# Side-chain swaps in an antibody Fv against a carboxymuconolactone decarboxylase family protein

The surface covered by the binder was largely helical, with charged side chains set among leucines, alanines and aromatic residues, and with an adjoining loop near the N-terminus. It belonged to a carboxymuconolactone decarboxylase family protein from Alphaproteobacteria. Structures and outcomes alike were computed rather than measured, with each change in binding reflecting how a structure prediction model rated that variant's interface.

Target sequence: MTGFKIDAKARLSIELALTAGRRDPIFVRQQEKDAKALGMTGAEIDLARNGSSFDFQLSRAMALALSSNAENRERGMKAGLDAQACADIERIAASYINRSQLRSA

Starting Fv: VH: QVQLQQSGPRLVRPSQTLSLTCAISGDSISELGYDWSWIRQSPSRGLEWLGRTDPNDPSRNKYAVSVESRITVNPDTSRNQFTLQLNSVTPEDTALYYCARGLALIYLPDIFLYWGQGTLVTVSS VL: QSALTQPASVSGSPGQSITISCTGTSSDVGRGDNVHWYQQHPDKAPKVLLYEVSKRASGVSSRFSGSKSGNTASLTISGLQAEDQADYHCQSYDSSGRTVFGGGTKLTVL

The predicted pose of the binder on its target:
């Protein structure tokens, strides 16, 4: 099966997972408002912050984002993510790693 | 919650530069996954997107073809704001100007969730 | 030139269904799930109603639905109510990734 695209809900879910450890309450509240504005439920938001989703392909995408390695890439592709989607997920994750390093400085 | 507060002149003379500022509160302009646009509205042309800036990826910056020779949209991350400069204005530039915060998907920029309050700018002698 | 074509006005009576079209080309509307709809009441900024063709923003009634066929996206409002009277704008993108809007549709509820 093909066709997984990083739509708004997928992007916000991946971002929720990548930023789950942030303690900035202003950011956290705004991120939740953005997710809710696009129709995500409170349950979906809570799952995404724990790196999970009701959607299996999205769960594999979040696993790849949280740990960008060959095993998780292969699991994502077996779940139906194509190579471009995996590369895009890895690029999103890398941006958040770079951002975290700059904030720590 | 994020808020976009616009400021700038409401009357500008022909041939001058129109400058507007959009100040952001409740979030940082440099957060990943968002872009920032100016959009104007007139009765004759409806909504017209003017240009976008992404402080985290300048390759996503684009301007509408109709204004690209006269427009600059600049982020100022230290002041948490972004600006519009539109040079050499004419009465055709009279419009209600909005700034907007867009959710920037990898494939689709500019899903505009939050808008400024609007600034009606009149260009006349 | 990638103006999207919307009817200038549409009207309906309470309880009816109405449809607003947004027609572009194969290089914009026809490319994928790349159409968004905004509702704008008088003296207010637009508010996202639907995104990615058919997905509803939070708080948007299931009376609002979206679809696309070929180069035309459609916004359908069923069970029309007085508060639906507003301007409706579609958005897509040109081949270079620039945002383009339709001309807007004024919906009148009679």
């Amino acid at each position: 099966m093909t066709g997984f695209k990083i739509d708004a809900k997928a992007r916000l879910s991946i971002e929720l997972a990548l930023t789950a450890g942030r303690r900035d309450p202003i950011f956290v509240r705004q991120q939740e408002k953005d997710a809710k504005a696009l129709g995500m439920t409170g349950a979906e938001i809570d799952l995404a912050r724990n790196g999970s989703s009701f959607d299996f392909q999205l769960s594999r995408a979040m696993a790849l984002a949280l740990s960008s390695n060959a095993e998780n890439r292969e699991r994502g592709m077996k779940a139906g993510l194509d190579a471009q989607a995996c590369a895009d997920i890895e690029r999103i994750a890398a941006s958040y790693i770079n951002r975290s390093q700059l904030r720590s400085a | 919650q994020v808020q976009l507060q616009q400021s700038g002149p409401r009357l500008v003379r022909p041939s001058q530069t129109l400058s507007l500022t959009c100040a952001i509160s409740g979030d940082s302009i440099s957060e990943l996954g968002y872009d920032w646009s100016w959009i104007r509205q007139s009765p004759s042309r409806g909504l017209e997107w003017l240009g976008r800036t992404d402080p985290n990826d300048p390759s996503r910056n684009k301007y509408a073809v109709s204004v690209e020779s006269r427009i600059t949209v600049n982020p100022d991350t230290s002041r948490n704001q972004f600006t519009l400069q539109l040079n050499s204005v004419t009465p055709e530039d009279t419009a209600l100007y909005y700034c907007a915060r867009g959710l920037a998907l990898i494939y689709l920029p500019d899903i505009f969730l939050y808008w400024g309050q609007g600034t009606l700018v009149t260009v006349s002698s | 030139q990638s103006a999207l074509t919307q009817p200038a006005s549409v009207s309906g009576s309470p309880g009816q269904s109405i449809t607003i079209s947004c027609t572009g080309t194969s290089s914009d509307v026809g490319r994928g799930d790349n159409v968004h709809w905004y509702q704008q009441h008088p003296d207010k900024a637009p508010k996202v109603l639907l995104y990615e063709v058919s997905k509803r923003a939070s708080g948007v009634s299931s009376r609002f639905s979206g679809s696309k066929s070929g180069n035309t996206a459609s916004l359908t409002i069923s069970g029309l109510q007085a508060e639906d009277q507003a301007d409706y704008h579609c958005q897509s993108y040109d081949s270079s990734g620039r945002t383009v809007f339709g001309g807007g549709t004024k919906l009148t509820v009679l």

Residues were numbered sequentially along each chain, not by an antibody scheme. Each step made one swap in the parent, the best design up to that point.

## Heavy-chain CDR-H1

In step 1, swapping heavy-chain glutamate 31 to leucine made predicted binding much weaker. The glutamate had formed salt bridges with target Arg22 and Arg103 and rested against target Phe27, whereas the variant could not be placed reliably. A hydrophobic side chain apparently could not replace the charge pairing.

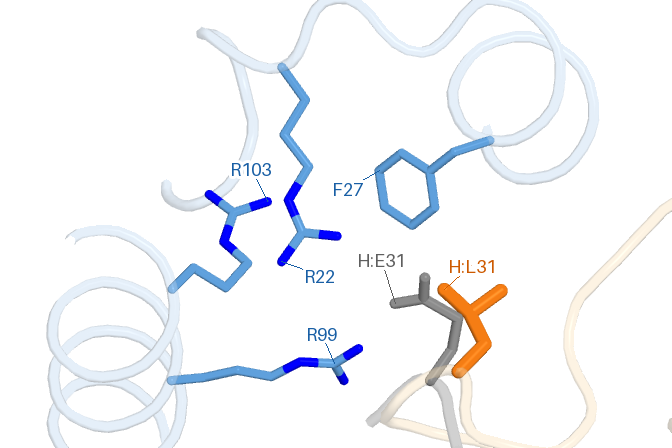
Heavy-chain glutamate 31 to leucine, with the old side chain in gray, the new one in orange, and target Arg22, Phe27, Arg99 and Arg103 in blue. Each close-up shows one of several predicted models, with close polar atoms joined by dashes; the text counts only contacts that most of the models share.

Step 2 changed heavy-chain leucine 32 to valine, and the modelled interaction got weaker. Leucine had lain against target Ser95, Tyr96 and Arg99; with valine, the binding arrangement was uncertain. The shorter, beta-branched side chain may have fitted this helix less well.

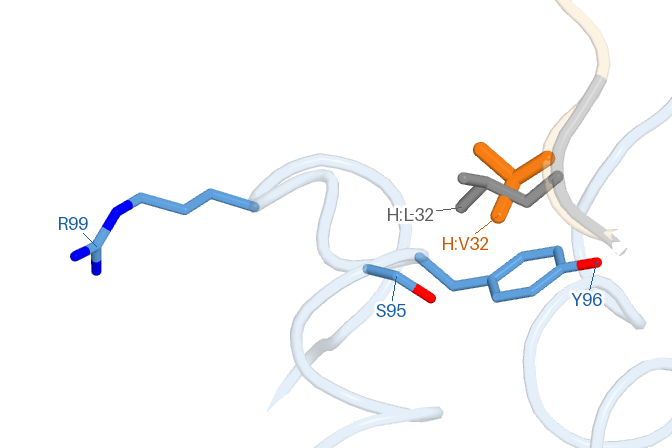
Heavy-chain leucine 32 to valine, beside target Ser95, Tyr96 and Arg99.

## The CDR3 loops

With heavy-chain leucine 113 changed to tyrosine in step 3, the modelled interface deteriorated sharply. The leucine had made a hydrophobic contact with target Leu38, and no dependable complex emerged for the variant. A large ring with a polar tip was probably hard to accommodate there.

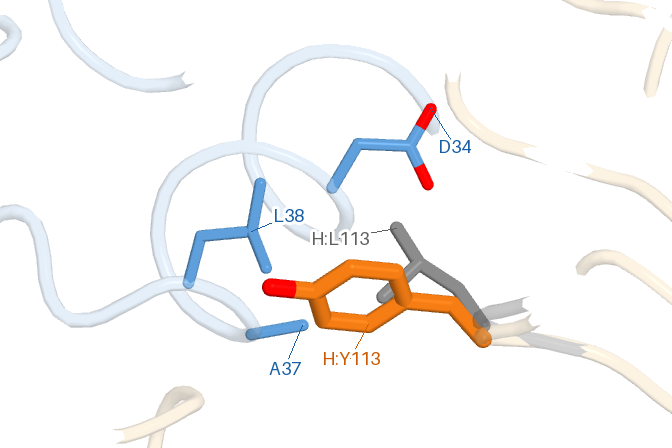
Heavy-chain leucine 113 to tyrosine, overlaid on the parent's pose, with target Asp34, Ala37 and Leu38.

Step 4, heavy-chain leucine 105 to serine, gave stronger predicted binding and a new parent. Leucine had pressed against target Asp7, Ala8 and Arg11, while serine only grazed these residues and target Ile6. Heavy-chain Ile106 gained contact with target Ile6, but heavy-chain Leu103 lost target Leu12 and light-chain Tyr51 lost target Ala8. The small side chain may have let the loop settle differently, although these mixed changes did not clearly explain the gain.

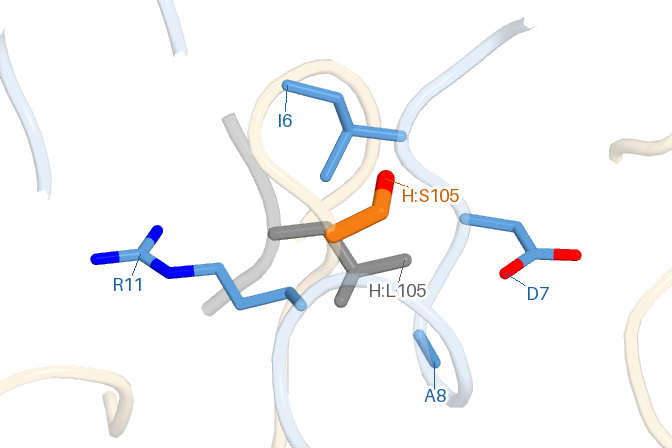
Heavy-chain leucine 105 to serine, near target Ile6, Asp7, Ala8 and Arg11.

In step 5, light-chain tyrosine 93 to leucine improved the modelled interface and was carried forward. Neither residue at this CDR-L3 position touched the target consistently, so any effect was presumably indirect.

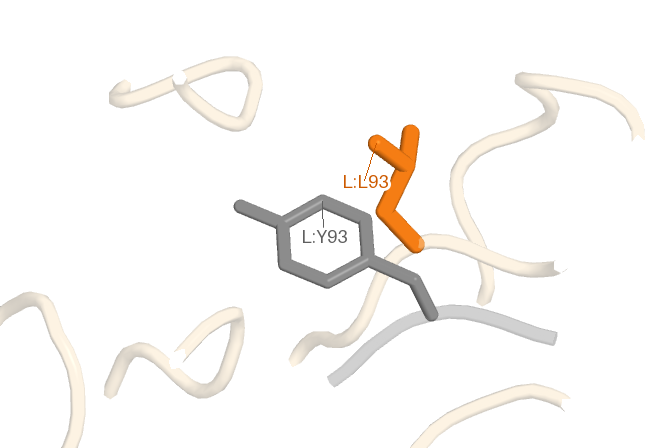
Light-chain tyrosine 93 to leucine, with no target residue close enough to be drawn.

Changing heavy-chain leucine 108 to arginine in step 6 produced a design expected to be a weaker binder. The leucine had no lasting target contact. Arginine reached target Asp7, though by packing rather than through a salt bridge, and the hydrogen bond from heavy-chain Asn56 to target Arg99 disappeared. The new contact may have come at the cost of fit elsewhere.

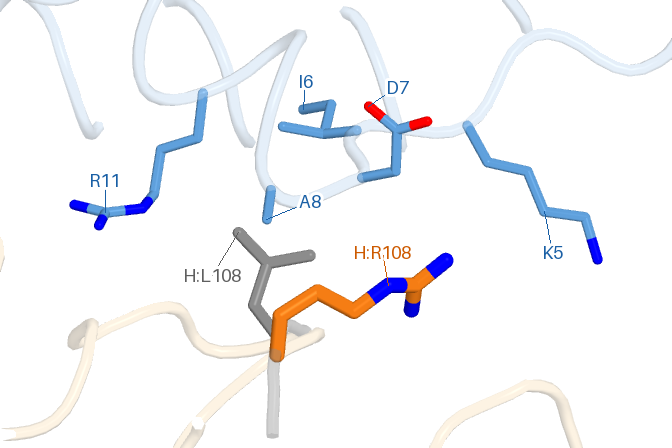
Heavy-chain leucine 108 to arginine, with target Lys5, Ile6, Asp7, Ala8 and Arg11.

Step 7 swapped heavy-chain isoleucine 111 to threonine, and predicted binding was far weaker. Isoleucine had merely brushed target Ala8, and threonine made no persistent contact. So small a loss did not account for the outcome; the larger hydrophobic residue perhaps supported the shape of CDR-H3.

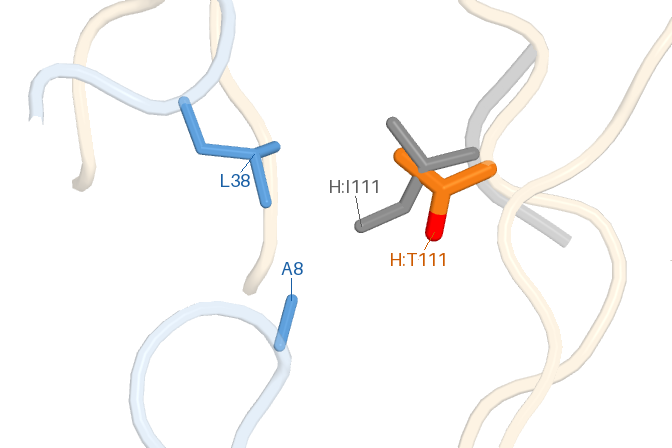
Heavy-chain isoleucine 111 to threonine, near target Ala8 and Leu38.

Heavy-chain tyrosine 107 to serine, in step 8, left the modelled interaction essentially unchanged and was not kept. Tyrosine had lain against target Asp88 and hydrogen-bonded to it, whereas serine only skimmed target Ile6. That hydrogen bond therefore seemed to contribute little net benefit.

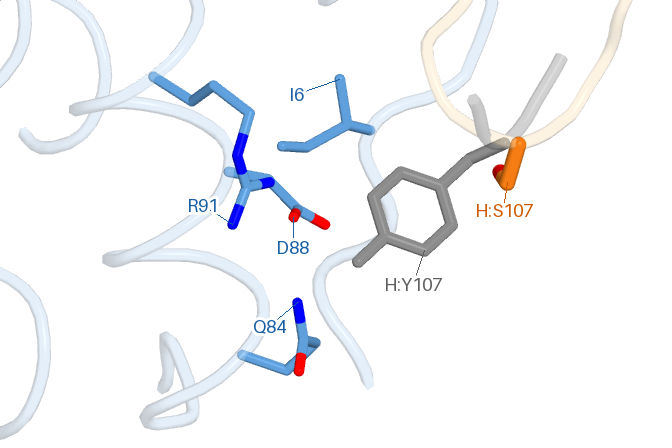
Heavy-chain tyrosine 107 to serine, with target Ile6, Gln84, Asp88 and Arg91.

## Charged contacts of both chains

Step 9 repeated heavy-chain glutamate 31 to leucine in the current parent, and the modelled interface again deteriorated severely. The parent still paired this glutamate with target Arg22 and Arg103, next to target Phe27, and the variant again lacked a reliable placement. The swaps adopted since step 1 had evidently not relieved the need for these contacts.

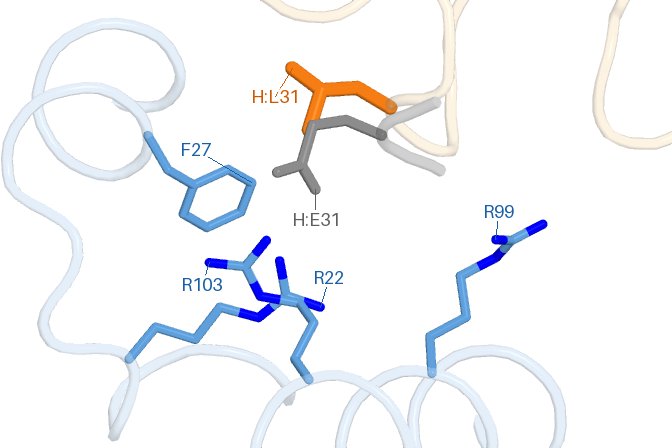
Heavy-chain glutamate 31 to leucine, among target Arg22, Phe27, Arg99 and Arg103.

After heavy-chain arginine 101 was changed to histidine in step 10, the design was expected to be a much weaker binder. This CDR-H3 arginine had formed a salt bridge with target Asp34, and the variant's position on the target was uncertain. Histidine, shorter and mostly uncharged at neutral pH, probably supplied neither the reach nor the charge.

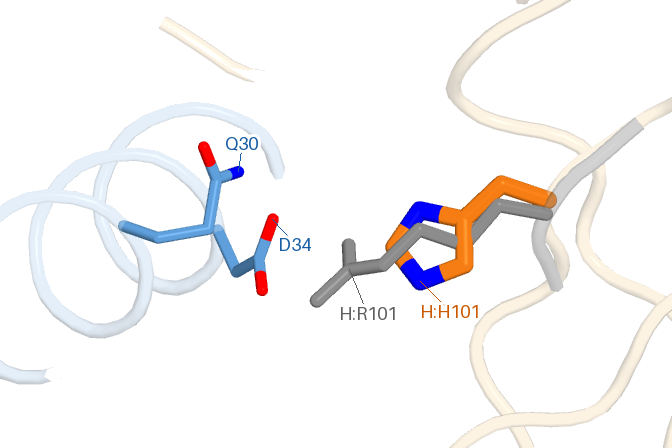
Heavy-chain arginine 101 to histidine, overlaid on the parent's pose, with target Gln30 and Asp34.

In step 11, light-chain lysine 55 to serine made the modelled interaction far weaker. The swap removed a salt bridge to target Asp7 and left no well-defined complex. Light-chain Glu52 also lay close to that aspartate, so the lysine may additionally have offset repulsion between the two acids.

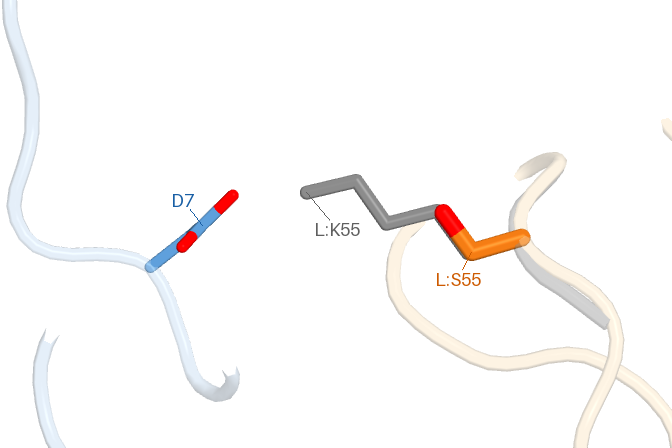
Light-chain lysine 55 to serine, overlaid on the parent's pose, with target Asp7.

## Heavy-chain loops and the light-chain framework

Step 12 took heavy-chain leucine 32 to phenylalanine, and predicted binding was weaker. The ring still met target Ser95, Tyr96 and Arg99, but heavy-chain Asn56 lost its hydrogen bond to that arginine. Together with the valine result, this suggested a site suited to leucine's particular size and shape.

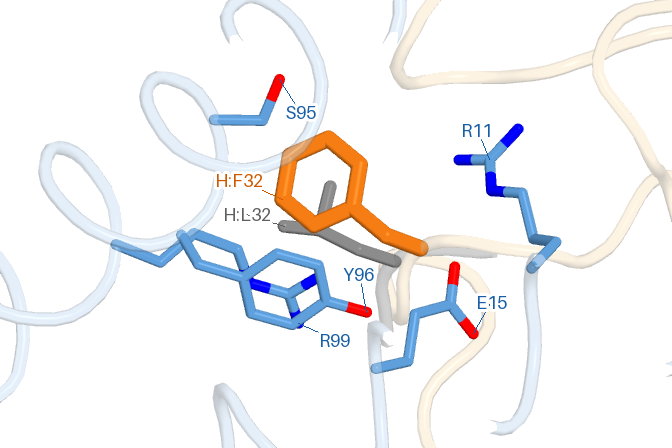
Heavy-chain leucine 32 to phenylalanine, with target Arg11, Glu15, Ser95, Tyr96 and Arg99.

Swapping heavy-chain leucine 108 to methionine in step 13 made little difference to predicted binding, and the parent was retained. Neither side chain engaged the target steadily. The position appeared to tolerate another flexible hydrophobic residue better than it had tolerated arginine.

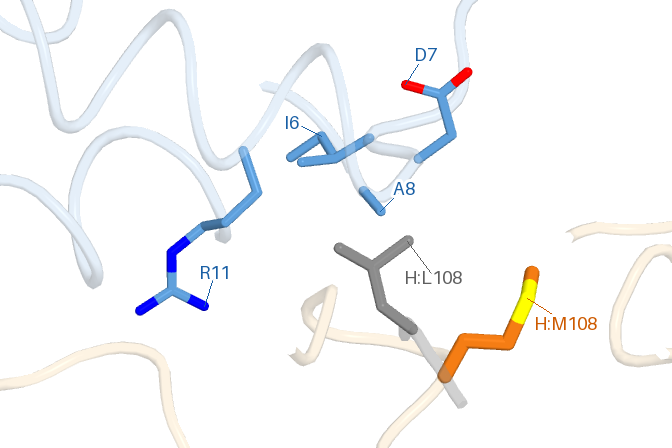
Heavy-chain leucine 108 to methionine, near target Ile6, Asp7, Ala8 and Arg11.

In step 14, light-chain tyrosine 51 to glutamate caused a large deterioration of the modelled interface. This framework tyrosine had rested on target Leu38 and hydrogen-bonded to its backbone; the variant could not be positioned with confidence. A carboxylate was probably unfavorable against that nonpolar side chain, especially with light-chain Glu52 next in the sequence.

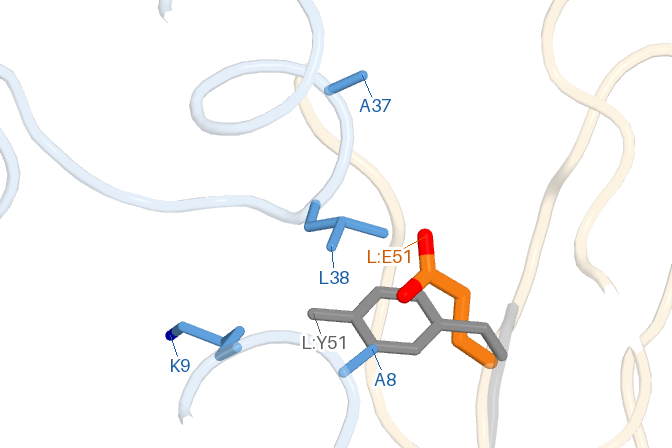
Light-chain tyrosine 51 to glutamate, overlaid on the parent's pose, with target Ala8, Lys9, Ala37 and Leu38.

Step 15 changed heavy-chain aspartate 35 to serine; the modelled interaction got stronger, and the variant became the parent. Neither residue at this CDR-H1 position held a target contact, but heavy-chain Ile111 now lay against target Leu38. Removing the charge may have allowed CDR-H3 to adjust.

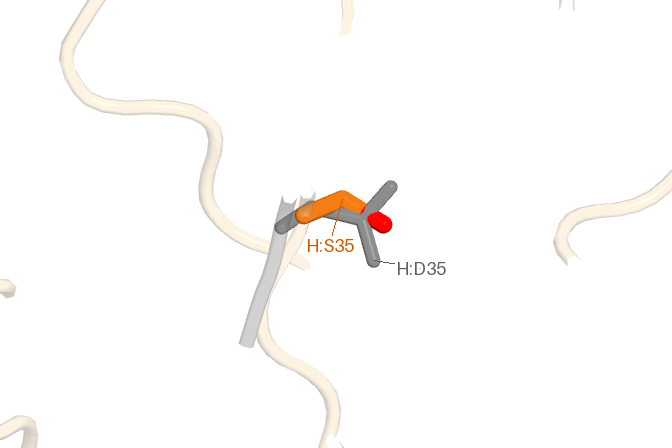
Heavy-chain aspartate 35 to serine, with no target residue near enough to appear.

With heavy-chain glutamate 31 swapped to glutamine in step 16, predicted binding was far weaker. Glutamate had still bridged target Arg22 and Arg103 and touched target Phe27, while glutamine yielded no trustworthy arrangement. Because glutamine is similar in size but neutral, this implicated the negative charge more directly than the leucine swaps had.

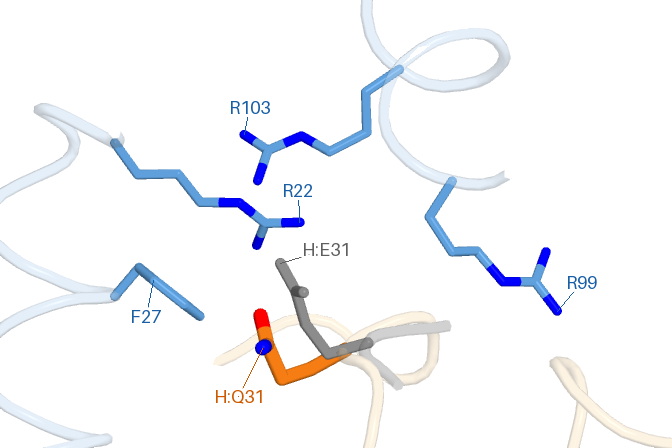
Heavy-chain glutamate 31 to glutamine, with target Arg22, Phe27, Arg99 and Arg103.

Step 17 returned heavy-chain serine 105 to leucine, which improved the modelled interface and was adopted. Serine had scarcely reached target Ile6 and Arg11, whereas leucine packed against target Ala8 and Arg11. Light-chain Tyr51 regained target Ala8, and heavy-chain Leu113 gained contact with target Leu38 as heavy-chain Leu103 lost it. Fuller hydrophobic packing plausibly helped. The contrast with step 4 suggested that the preference depended on the intervening swaps at light-chain 93 and heavy-chain 35, whose separate roles in it were not tested.

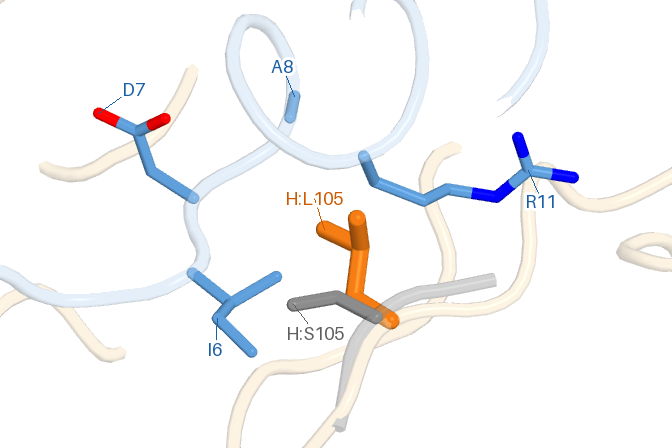
Heavy-chain serine 105 to leucine, beside target Ile6, Asp7, Ala8 and Arg11.

In step 18, light-chain tyrosine 51 to valine left predicted binding about level and was not carried forward. Valine kept the packing against target Leu38 but lacked the hydrogen bond to its backbone and the contact with target Ala8. Set beside the glutamate result, this implied that nonpolar contact mattered more than the hydroxyl or the ring.

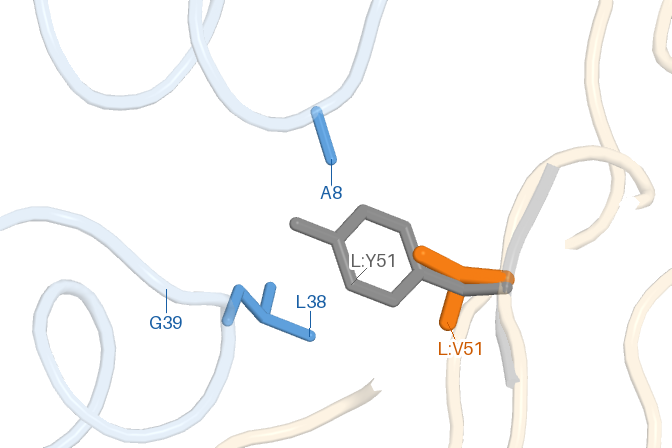
Light-chain tyrosine 51 to valine, with target Ala8, Leu38 and Gly39.

## The whole interface

The best design was the parent produced in step 17. It differed from the start only by heavy-chain aspartate 35 to serine and light-chain tyrosine 93 to leucine. Its interface was modelled with confidence, and it was expected to be a much stronger binder than the starting Fv.

Final Fv: VH: QVQLQQSGPRLVRPSQTLSLTCAISGDSISELGYSWSWIRQSPSRGLEWLGRTDPNDPSRNKYAVSVESRITVNPDTSRNQFTLQLNSVTPEDTALYYCARGLALIYLPDIFLYWGQGTLVTVSS VL: QSALTQPASVSGSPGQSITISCTGTSSDVGRGDNVHWYQQHPDKAPKVLLYEVSKRASGVSSRFSGSKSGNTASLTISGLQAEDQADYHCQSLDSSGRTVFGGGTKLTVL

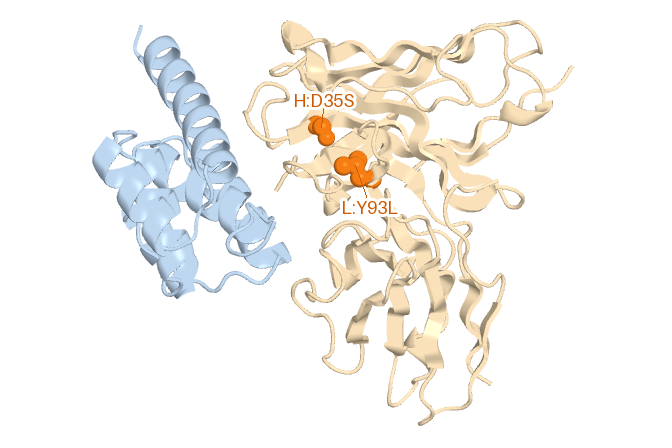
The final complex, with the target in pale blue, the binder in pale orange and the side chains that differ from the start as orange spheres.

The predictions favored a binder that matched the target's charges: heavy-chain Glu31 for target Arg22 (and, in earlier parents, Arg103), heavy-chain Arg101 for target Asp34, and light-chain Lys55 for target Asp7. They also favored well-fitted hydrophobic side chains, with heavy-chain Leu32 on the helix bearing target Tyr96, and heavy-chain Ile111 and Leu113 joined by tyrosine or valine at light-chain 51 around target Leu38. Leucine at heavy-chain 105, against target Ala8 and Arg11, was preferred in the final background.

Both lasting gains arose at positions without steady target contact, while serine at heavy-chain 107 and methionine at heavy-chain 108 were merely tolerated. The predictions disfavored neutralizing the salt-bridge partners, resizing heavy-chain Leu32, enlarging heavy-chain Leu113, making heavy-chain Ile111 polar, and placing arginine at heavy-chain 108 or glutamate at light-chain 51.